Editing a minibinder against adenylyl-sulfate kinase

The target is adenylyl-sulfate kinase from Pseudomonadota.

Target sequence: MSQVIWITGLSGAGKTTLATELVNSLRSQDKHVIQLDGDELREVFDPFKENPQSHNRKGRLALAMQYAQLCRVLAKQDLTIIIATISLFKEIHSWNRTHLPNYFEIYLDVPLDELRRRDPKAIYHRFDRGEIENVAGLDVEIDEPLSPDWLEVFDKHKPISELVNELLNELGKK

Starting binder: MTPVESATVVFFNLFKLIYRHFKDLKIEKTNEELAAMALEVAEYHLREAIKEEAKRKGIKLPKNN

Here is the predicted structure of the unmutated complex.
Amino acid sequence: MSQVIWITGLSGAGKTTLATELVNSLRSQDKHVIQLDGDELREVFDPFKENPQSHNRKGRLALAMQYAQLCRVLAKQDLTIIIATISLFKEIHSWNRTHLPNYFEIYLDVPLDELRRRDPKAIYHRFDRGEIENVAGLDVEIDEPLSPDWLEVFDKHKPISELVNELLNELGKK
Amino acid sequence: MTPVESATVVFFNLFKLIYRHFKDLKIEKTNEELAAMALEVAEYHLREAIKEEAKRKGIKLPKNN
Repeated sequence: MSQVIWITGLSGAGKTTLATELVNSLRSQDKHVIQLDGDELREVFDPFKENPQSHNRKGRLALAMQYAQLCRVLAKQDLTIIIATISLFKEIHSWNRTHLPNYFEIYLDVPLDELRRRDPKAIYHRFDRGEIENVAGLDVEIDEPLSPDWLEVFDKHKPISELVNELLNELGKK
Repeated sequence: MTPVESATVVFFNLFKLIYRHFKDLKIEKTNEELAAMALEVAEYHLREAIKEEAKRKGIKLPKNN
């Protein structure tokens, strides 16, 4: 049975780390899982980076729709798709809920102050120095998911392994 | 770059990405079968992208399915 697990949150929220841990765990259970990542997919769908508007709200929404459509097509192959992407747009969340099979939406809700502290890709630092613009949650308005299947509020005392175990238990209830 | 040239590069990149994912699944299929599956995914996505672009431009595409 096909499923799409959509892990969303701002840059630095830990989406890729969580996706990787879930993929590894599900593969150890002999599940057929494909891991997708928004940064990698951007390189696939926008290989030339010729349009600086590709990072504004409109451009990001267009890319997010391509990611969502890719998930739909892949899910026809009786696979589990786990995707980690910012794509914080109500239009996308609504479309996903309607069109993706067994859609499970995970929102990693990390405060901007904590994201700035982590800054693993130096995105927030580069924005502050004027080296880049169009950063989601700063100068690009985003929509928080209205009804995620899992809302994970940042807790500095909670190791990722605990979150992974909780999610695997929740996914196993199906 | 023209829209056709851009779409061609995206299609090829997408095909390679999906083929690698299918190979990494280690399912009981030949490489030729996996390539055919990946081609089908990339082709479907390209057809949808063309439909969306035509809709934006007000162009009506020929019906062939």

All structures and binding effects described here come from computed models of the complex, and none has been measured.

The first candidate makes two edits to the binder, Ile18 to Ala and His45 to Arg. Ile18, in the first helix, rests on the target's Leu74. His45, in the second, touches the target's Phe45, Gln66, Gln69 and Leu70 and hydrogen-bonds to the Gln66 backbone. The predicted verdict is a large loss, so the starting design remains the template. The model cannot place this binder reliably. Alanine gives up hydrophobic bulk and arginine adds length and charge, but this pair alone cannot tell us which matters.

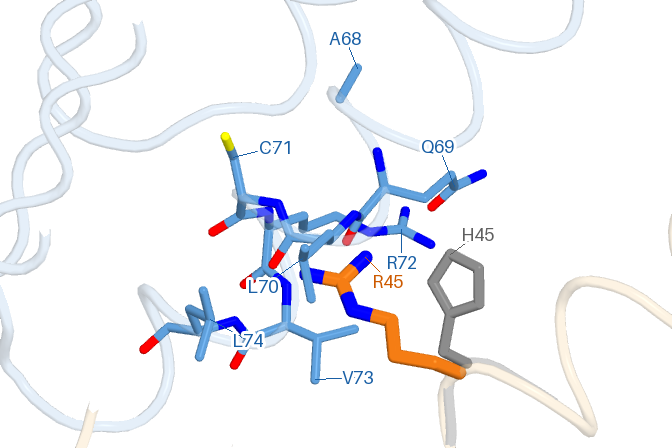
His45 to Arg, laid onto the template's pose near target Gln69, Leu70 and Val73, with the old side chain gray, the new one orange and target residues blue. These views use one predicted model apiece and draw its polar contacts as dashes; a bond that most other predictions lack is treated as absent in the text.

The next edit is Leu14 to Phe, in the first helix, where the leucine sits against the target's Val44, Phe45 and Leu70. Once phenylalanine is in the sequence, predicted affinity is much lower, and the edit is dropped. No dependable complex emerges. Since both residues are hydrophobic, the likely trouble is shape: a rigid ring needs more room than this spot seems to offer.

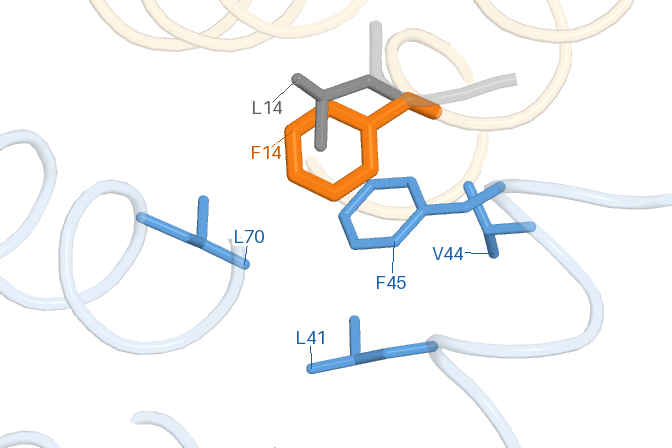
Leu14 to Phe, with target Leu41, Val44, Phe45 and Leu70.

Further back along that helix, Val10 to Ile changes a residue touching the target's Phe45 and Pro47. With isoleucine in place, the binder is expected to bind about as well, and the template keeps valine. The contacts are the same, so the extra carbon apparently fits without adding anything useful.

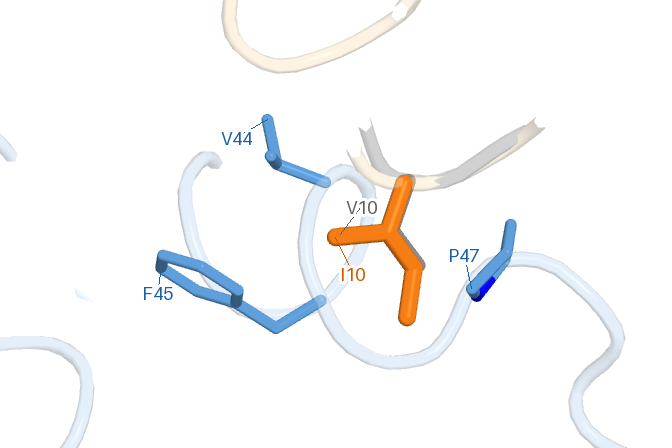
Val10 to Ile, with target Val44, Phe45 and Pro47.

Here Val10 to Ile is combined with Leu17 to Glu. Val10 meets the target's Phe45 and Pro47, while Leu17 only grazes its Glu40, Leu41 and Val44. Modelled binding is greatly diminished, and neither edit is kept. The binder's placement becomes uncertain. Because Ile10 was harmless alone, suspicion falls on Glu17, which would put a negative charge beside hydrophobic residues and the target's own Glu40.

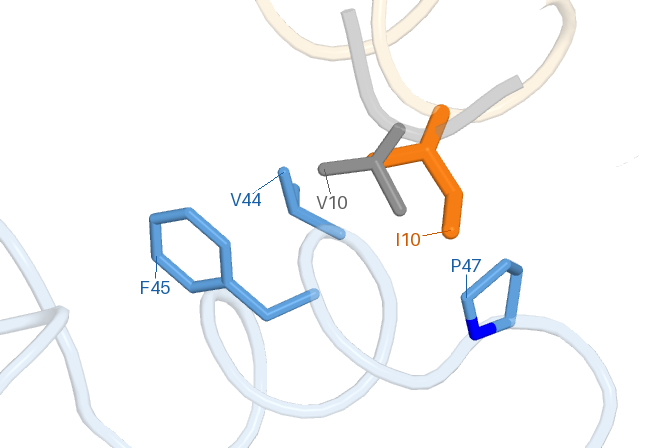
Val10 to Ile, laid onto the template's pose beside target Val44, Phe45 and Pro47.

Another candidate pairs Ile18 to Thr with Leu25 to Met. Ile18 contacts the target's Leu74, and Leu25, late in the first helix, contacts its His32 and Leu79. The prediction is a heavy loss, with no convincing docked arrangement, and the template stands. Threonine brings a hydroxyl to a nonpolar contact and methionine is more flexible than leucine; either could contribute.

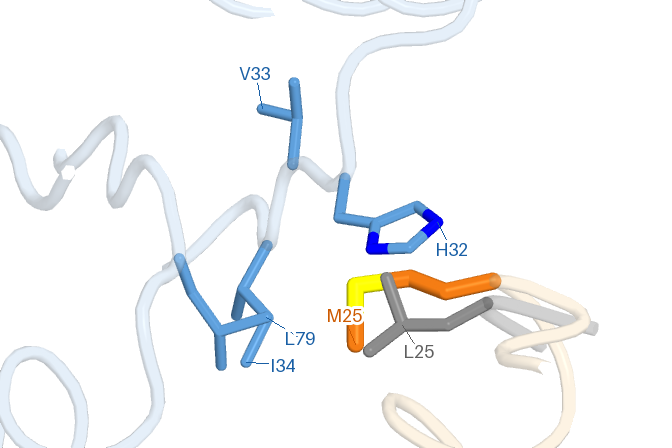
Leu25 to Met, with target His32, Val33, Ile34 and Leu79.

Leu14 to Lys and Val41 to Ser alter one residue in each helix. Leu14 lies against the target's Val44, Phe45 and Leu70, and Val41 against its Val73 and Leu74. With both edits, computed affinity falls sharply, and they are discarded. The model finds no trustworthy fit. Both put polar groups onto a hydrophobic surface, probably shedding water without finding new partners, though their effects cannot be separated.

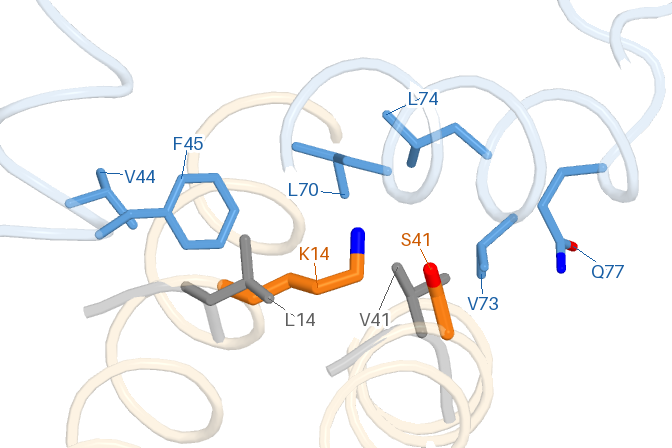
Leu14 to Lys and Val41 to Ser, laid onto the template's pose near target Val44, Phe45, Leu70, Val73 and Leu74.

Leu17 to Lys is tried alone, replacing the leucine that brushes the target's Glu40, Leu41 and Val44. This binder is predicted to bind far worse, so leucine stays. Again the complex is poorly defined. Lysine might have paired with the target's Glu40, yet both charges have now fared badly here. That suggests position 17 needs to be nonpolar, perhaps to support the surrounding packing, despite its light contacts.

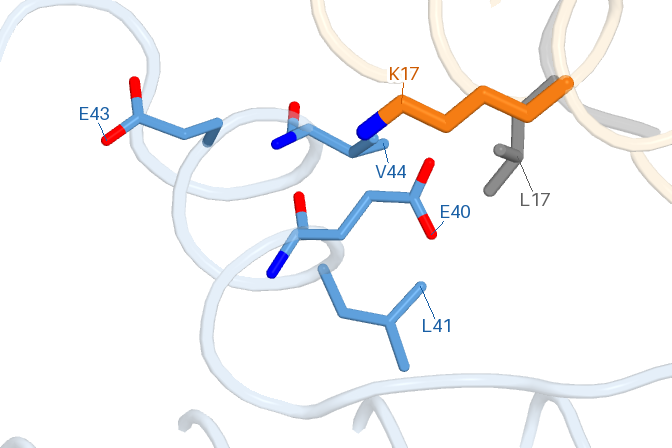
Leu17 to Lys, laid onto the template's pose beside target Glu40, Leu41, Glu43 and Val44.

Now His45 to Arg is examined by itself. The histidine touches the target's Phe45, Gln66, Gln69 and Leu70 and hydrogen-bonds to the Gln66 backbone. Predicted binding is enhanced, and this becomes the template. Arg45 lies against Gln66, while the binder's neighboring Tyr44 takes over the backbone hydrogen bond and gains contacts with Gln69 and Leu70. Binder Val10 loses target Pro47, and binder His21 loses target Leu36. The benefit probably comes from Tyr44 seating better, and the first candidate's loss now points to Ala18, at least in that pairing.

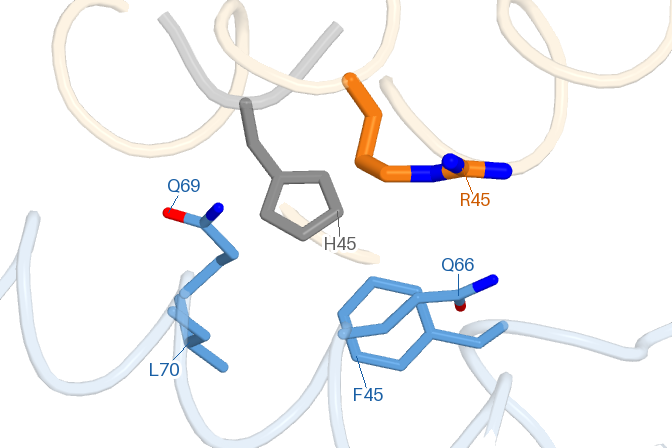
His45 to Arg, with target Phe45, Gln66, Gln69 and Leu70.

On this template come Asn13 to Leu and Leu14 to Glu. Asn13 touches the target's Val44, and Leu14 its Val44, Phe45 and Leu70. The computed verdict is a large loss, and both are left behind. No reliable binding geometry is found. A carboxylate pressed into that hydrophobic cluster is a plausible cause, although Leu13 cannot be cleared.

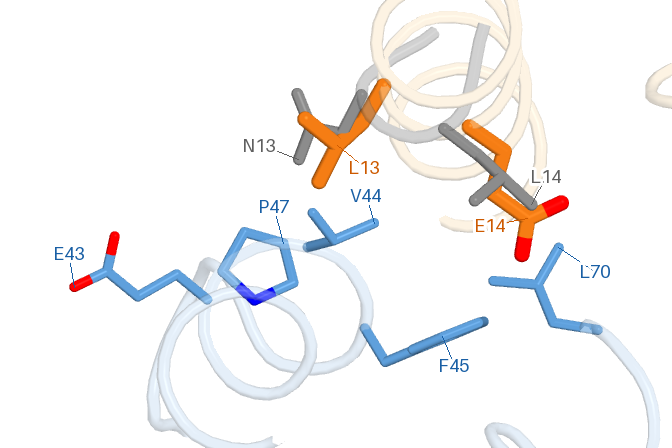
Asn13 to Leu and Leu14 to Glu, laid onto the template's pose near target Val44, Phe45, Pro47 and Leu70.

The next candidate carries Ile18 to Val and Lys26 to Gly. Ile18 rests on the target's Leu74; Lys26, in the loop between the helices, has no lasting target contact. Once both are in, predicted affinity is higher, and both join the template. Val18 only skims Leu74, Gly26 stays clear of the target, and binder Asn13 gains a hydrogen bond to the backbone of target Val44. Glycine may ease the turn, or valine may let the helix settle. Unlike alanine or threonine, valine keeps position 18 both branched and nonpolar.

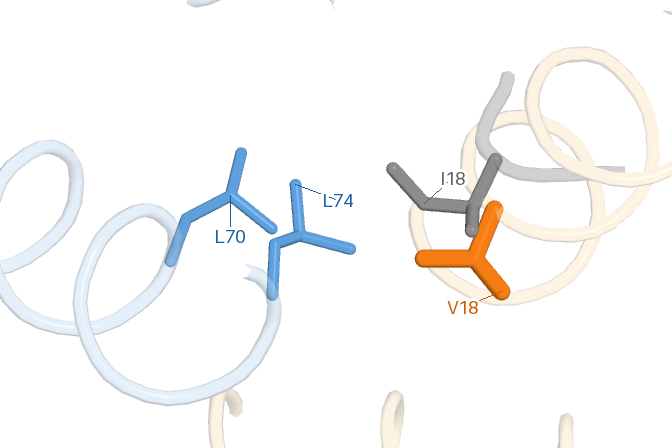
Ile18 to Val, with target Leu70 and Leu74.

In the binder's second helix, Glu40 to Asp shortens a residue that forms salt bridges with the target's Arg72 and Lys76 and touches Val73. With aspartate, the binder is expected to bind worse, so glutamate is retained. Asp40 holds no consistent contact with the target. The charge is the same, but one methylene less apparently leaves it out of reach.

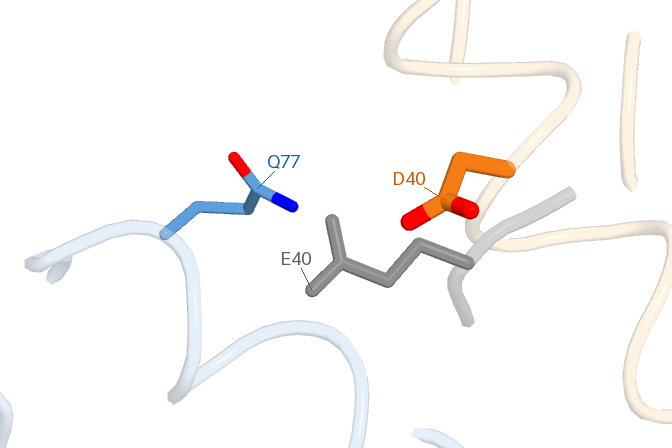
Glu40 to Asp, with the old binder laid onto the new pose and target Gln77 drawn.

Here the edits are Phe22 to Tyr and Glu40 to Lys. In the template, Phe22 on the first helix nestles against the target's Leu74, Gln77 and Leu79, and Glu40 pairs with its Arg72 and Lys76. Modelled binding is severely diminished, the binder has no secure placement, and the template is unchanged. Lysine would face two like charges, and tyrosine's hydroxyl may crowd a largely nonpolar site; neither is isolated.

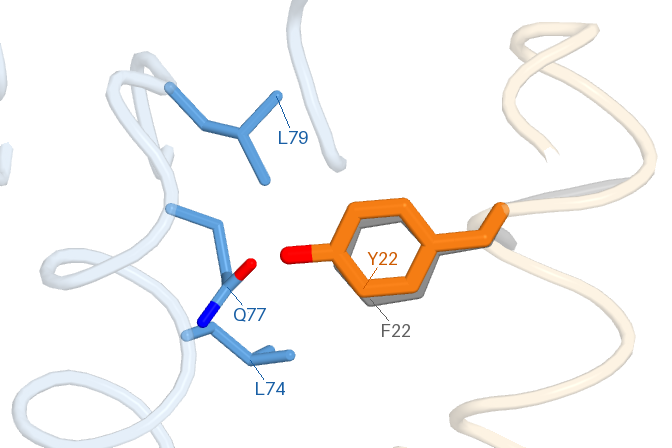
Phe22 to Tyr, laid onto the template's pose beside target Leu74, Gln77 and Leu79.

Phe22 to Ser removes the ring that meets the target's Leu74, Gln77 and Leu79. The prediction is a loss, and phenylalanine stays. Ser22 makes only glancing contact with Gln77. In the binder's loop, Lys29 picks up Gln77 and Ile27 loses the target's His32. A small polar side chain presumably leaves the two leucines poorly covered.

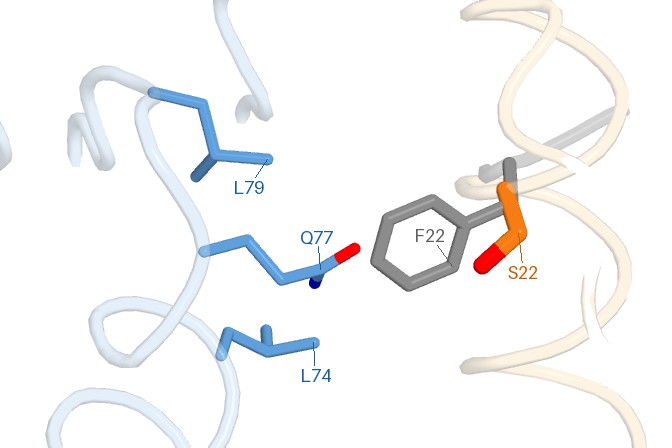
Phe22 to Ser, with target Leu74, Gln77 and Leu79.

Thr8 to Ile changes a first-helix residue with no persistent target contact. With this edit, computed affinity is lower, and it is not adopted. Ile8 does not engage the target either, but binder Asn13 loses its hydrogen bond to the backbone of target Val44. The effect seems indirect, and the contacts do not reveal how it arises.

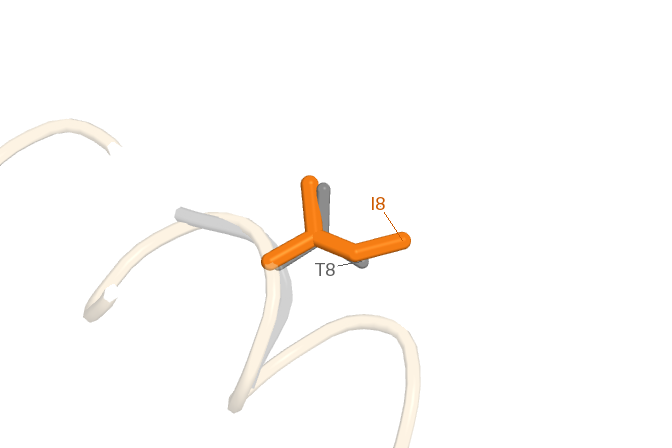
Thr8 to Ile, with no target residue close enough to be drawn.

Asn13 to Met is then paired with Leu14 to Val. Asn13 touches the target's Val44 and hydrogen-bonds to its backbone, while Leu14 contacts Val44, Phe45 and Leu70. The binder is predicted to bind better, and both edits enter the template. Met13 gives up the hydrogen bond but spans Val44 and Pro47, Val14 keeps only Phe45, and binder Met1 gains target Glu50. Methionine's nonpolar reach may complement a smaller neighbor, though the credit belongs to the pair. Valine also avoids the bulk or charge of the earlier replacements at position 14.

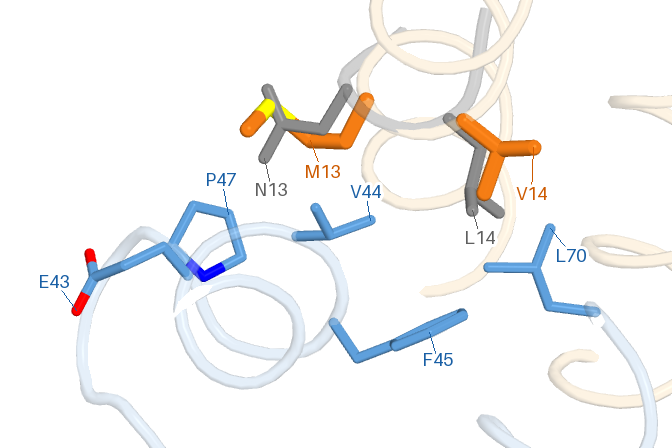
Asn13 to Met and Leu14 to Val, with target Val44, Phe45, Pro47 and Leu70.

Near the binder's N-terminus, Met1 to Leu and Val9 to Ile are examined together. Met1 touches the target's Phe48 and Glu50, and Val9 its Pro47 and Phe48. Predicted binding is essentially unaffected, so the template stays. Leu1 retains only Glu50, while Ile9 keeps both partners. This edge of the interface seems tolerant of similar hydrophobic residues.

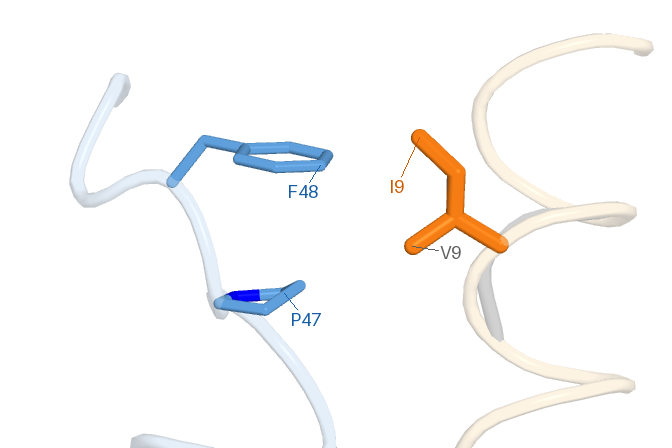
Val9 to Ile, with target Pro47 and Phe48.

Glu40 to Leu and Arg45 to Gln both fall in the second helix. Glu40 bridges to the target's Arg72 and Lys76 and touches Val73; Arg45, in the current template, hydrogen-bonds to the target's Gln66 and Phe45 backbone. The computed verdict is a large loss, and neither edit is kept. Leu40 keeps only Val73, and Gln45 touches Gln66 without either hydrogen bond. Binder Val18 regains target Leu74, but Met1, Leu25 and Tyr44 lose target Glu50, His32 and Gln66, respectively. Removing both sets of polar links probably outweighs the packing that remains.

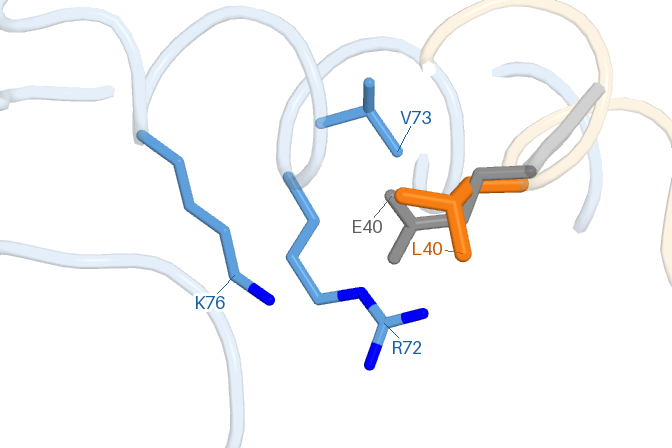
Glu40 to Leu, with target Arg72, Val73 and Lys76.

The best design therefore carries Asn13 to Met, Leu14 to Val, Ile18 to Val, Lys26 to Gly and His45 to Arg. It is predicted to bind far better than the start, with a confidently modelled interface.

Final binder: MTPVESATVVFFMVFKLVYRHFKDLGIEKTNEELAAMALEVAEYRLREAIKEEAKRKGIKLPKNN

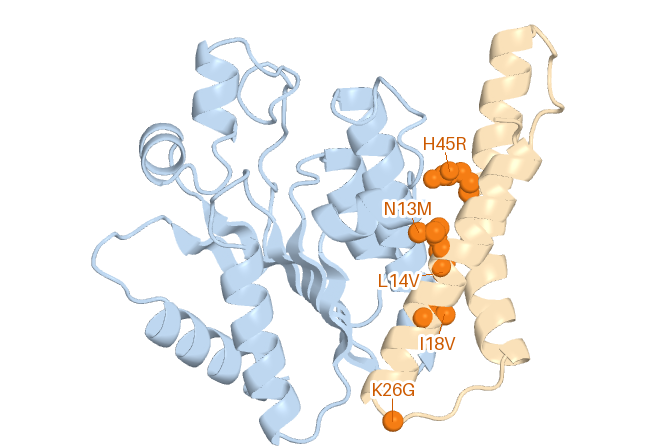
The whole final complex, with the target pale blue, the binder pale orange and side chains that differ from the start as orange spheres.

For this target, the predictions favor close-fitting nonpolar side chains over its Val44, Phe45, Pro47, Leu70, Val73 and Leu74. On the binder, that means Met13 together with Val14, leucine at 17, valine at 41 and a branched hydrophobe at 18. Phe22 covers the target's Leu74 and Leu79, with binder His21 and Leu25 extending the contact to target Ile34. Binder positions 1, 9 and 10 tolerate the conservative swaps tried, without benefit.

At the polar margins, the models favor binder Glu40, long enough to reach the target's Arg72 and Lys76, and binder Arg45 beside Tyr44, engaging the region around target Gln66. They disfavor a phenyl ring at 14, either charge at 17, serine at 22 and a shorter acid at 40. Charge at 14, alanine or threonine at 18, and loss of the acid at 40 also look unwise, though these were seen only in combinations. Even positions away from the target deserve care, since isoleucine at 8 lowers predicted binding without any steady contact of its own.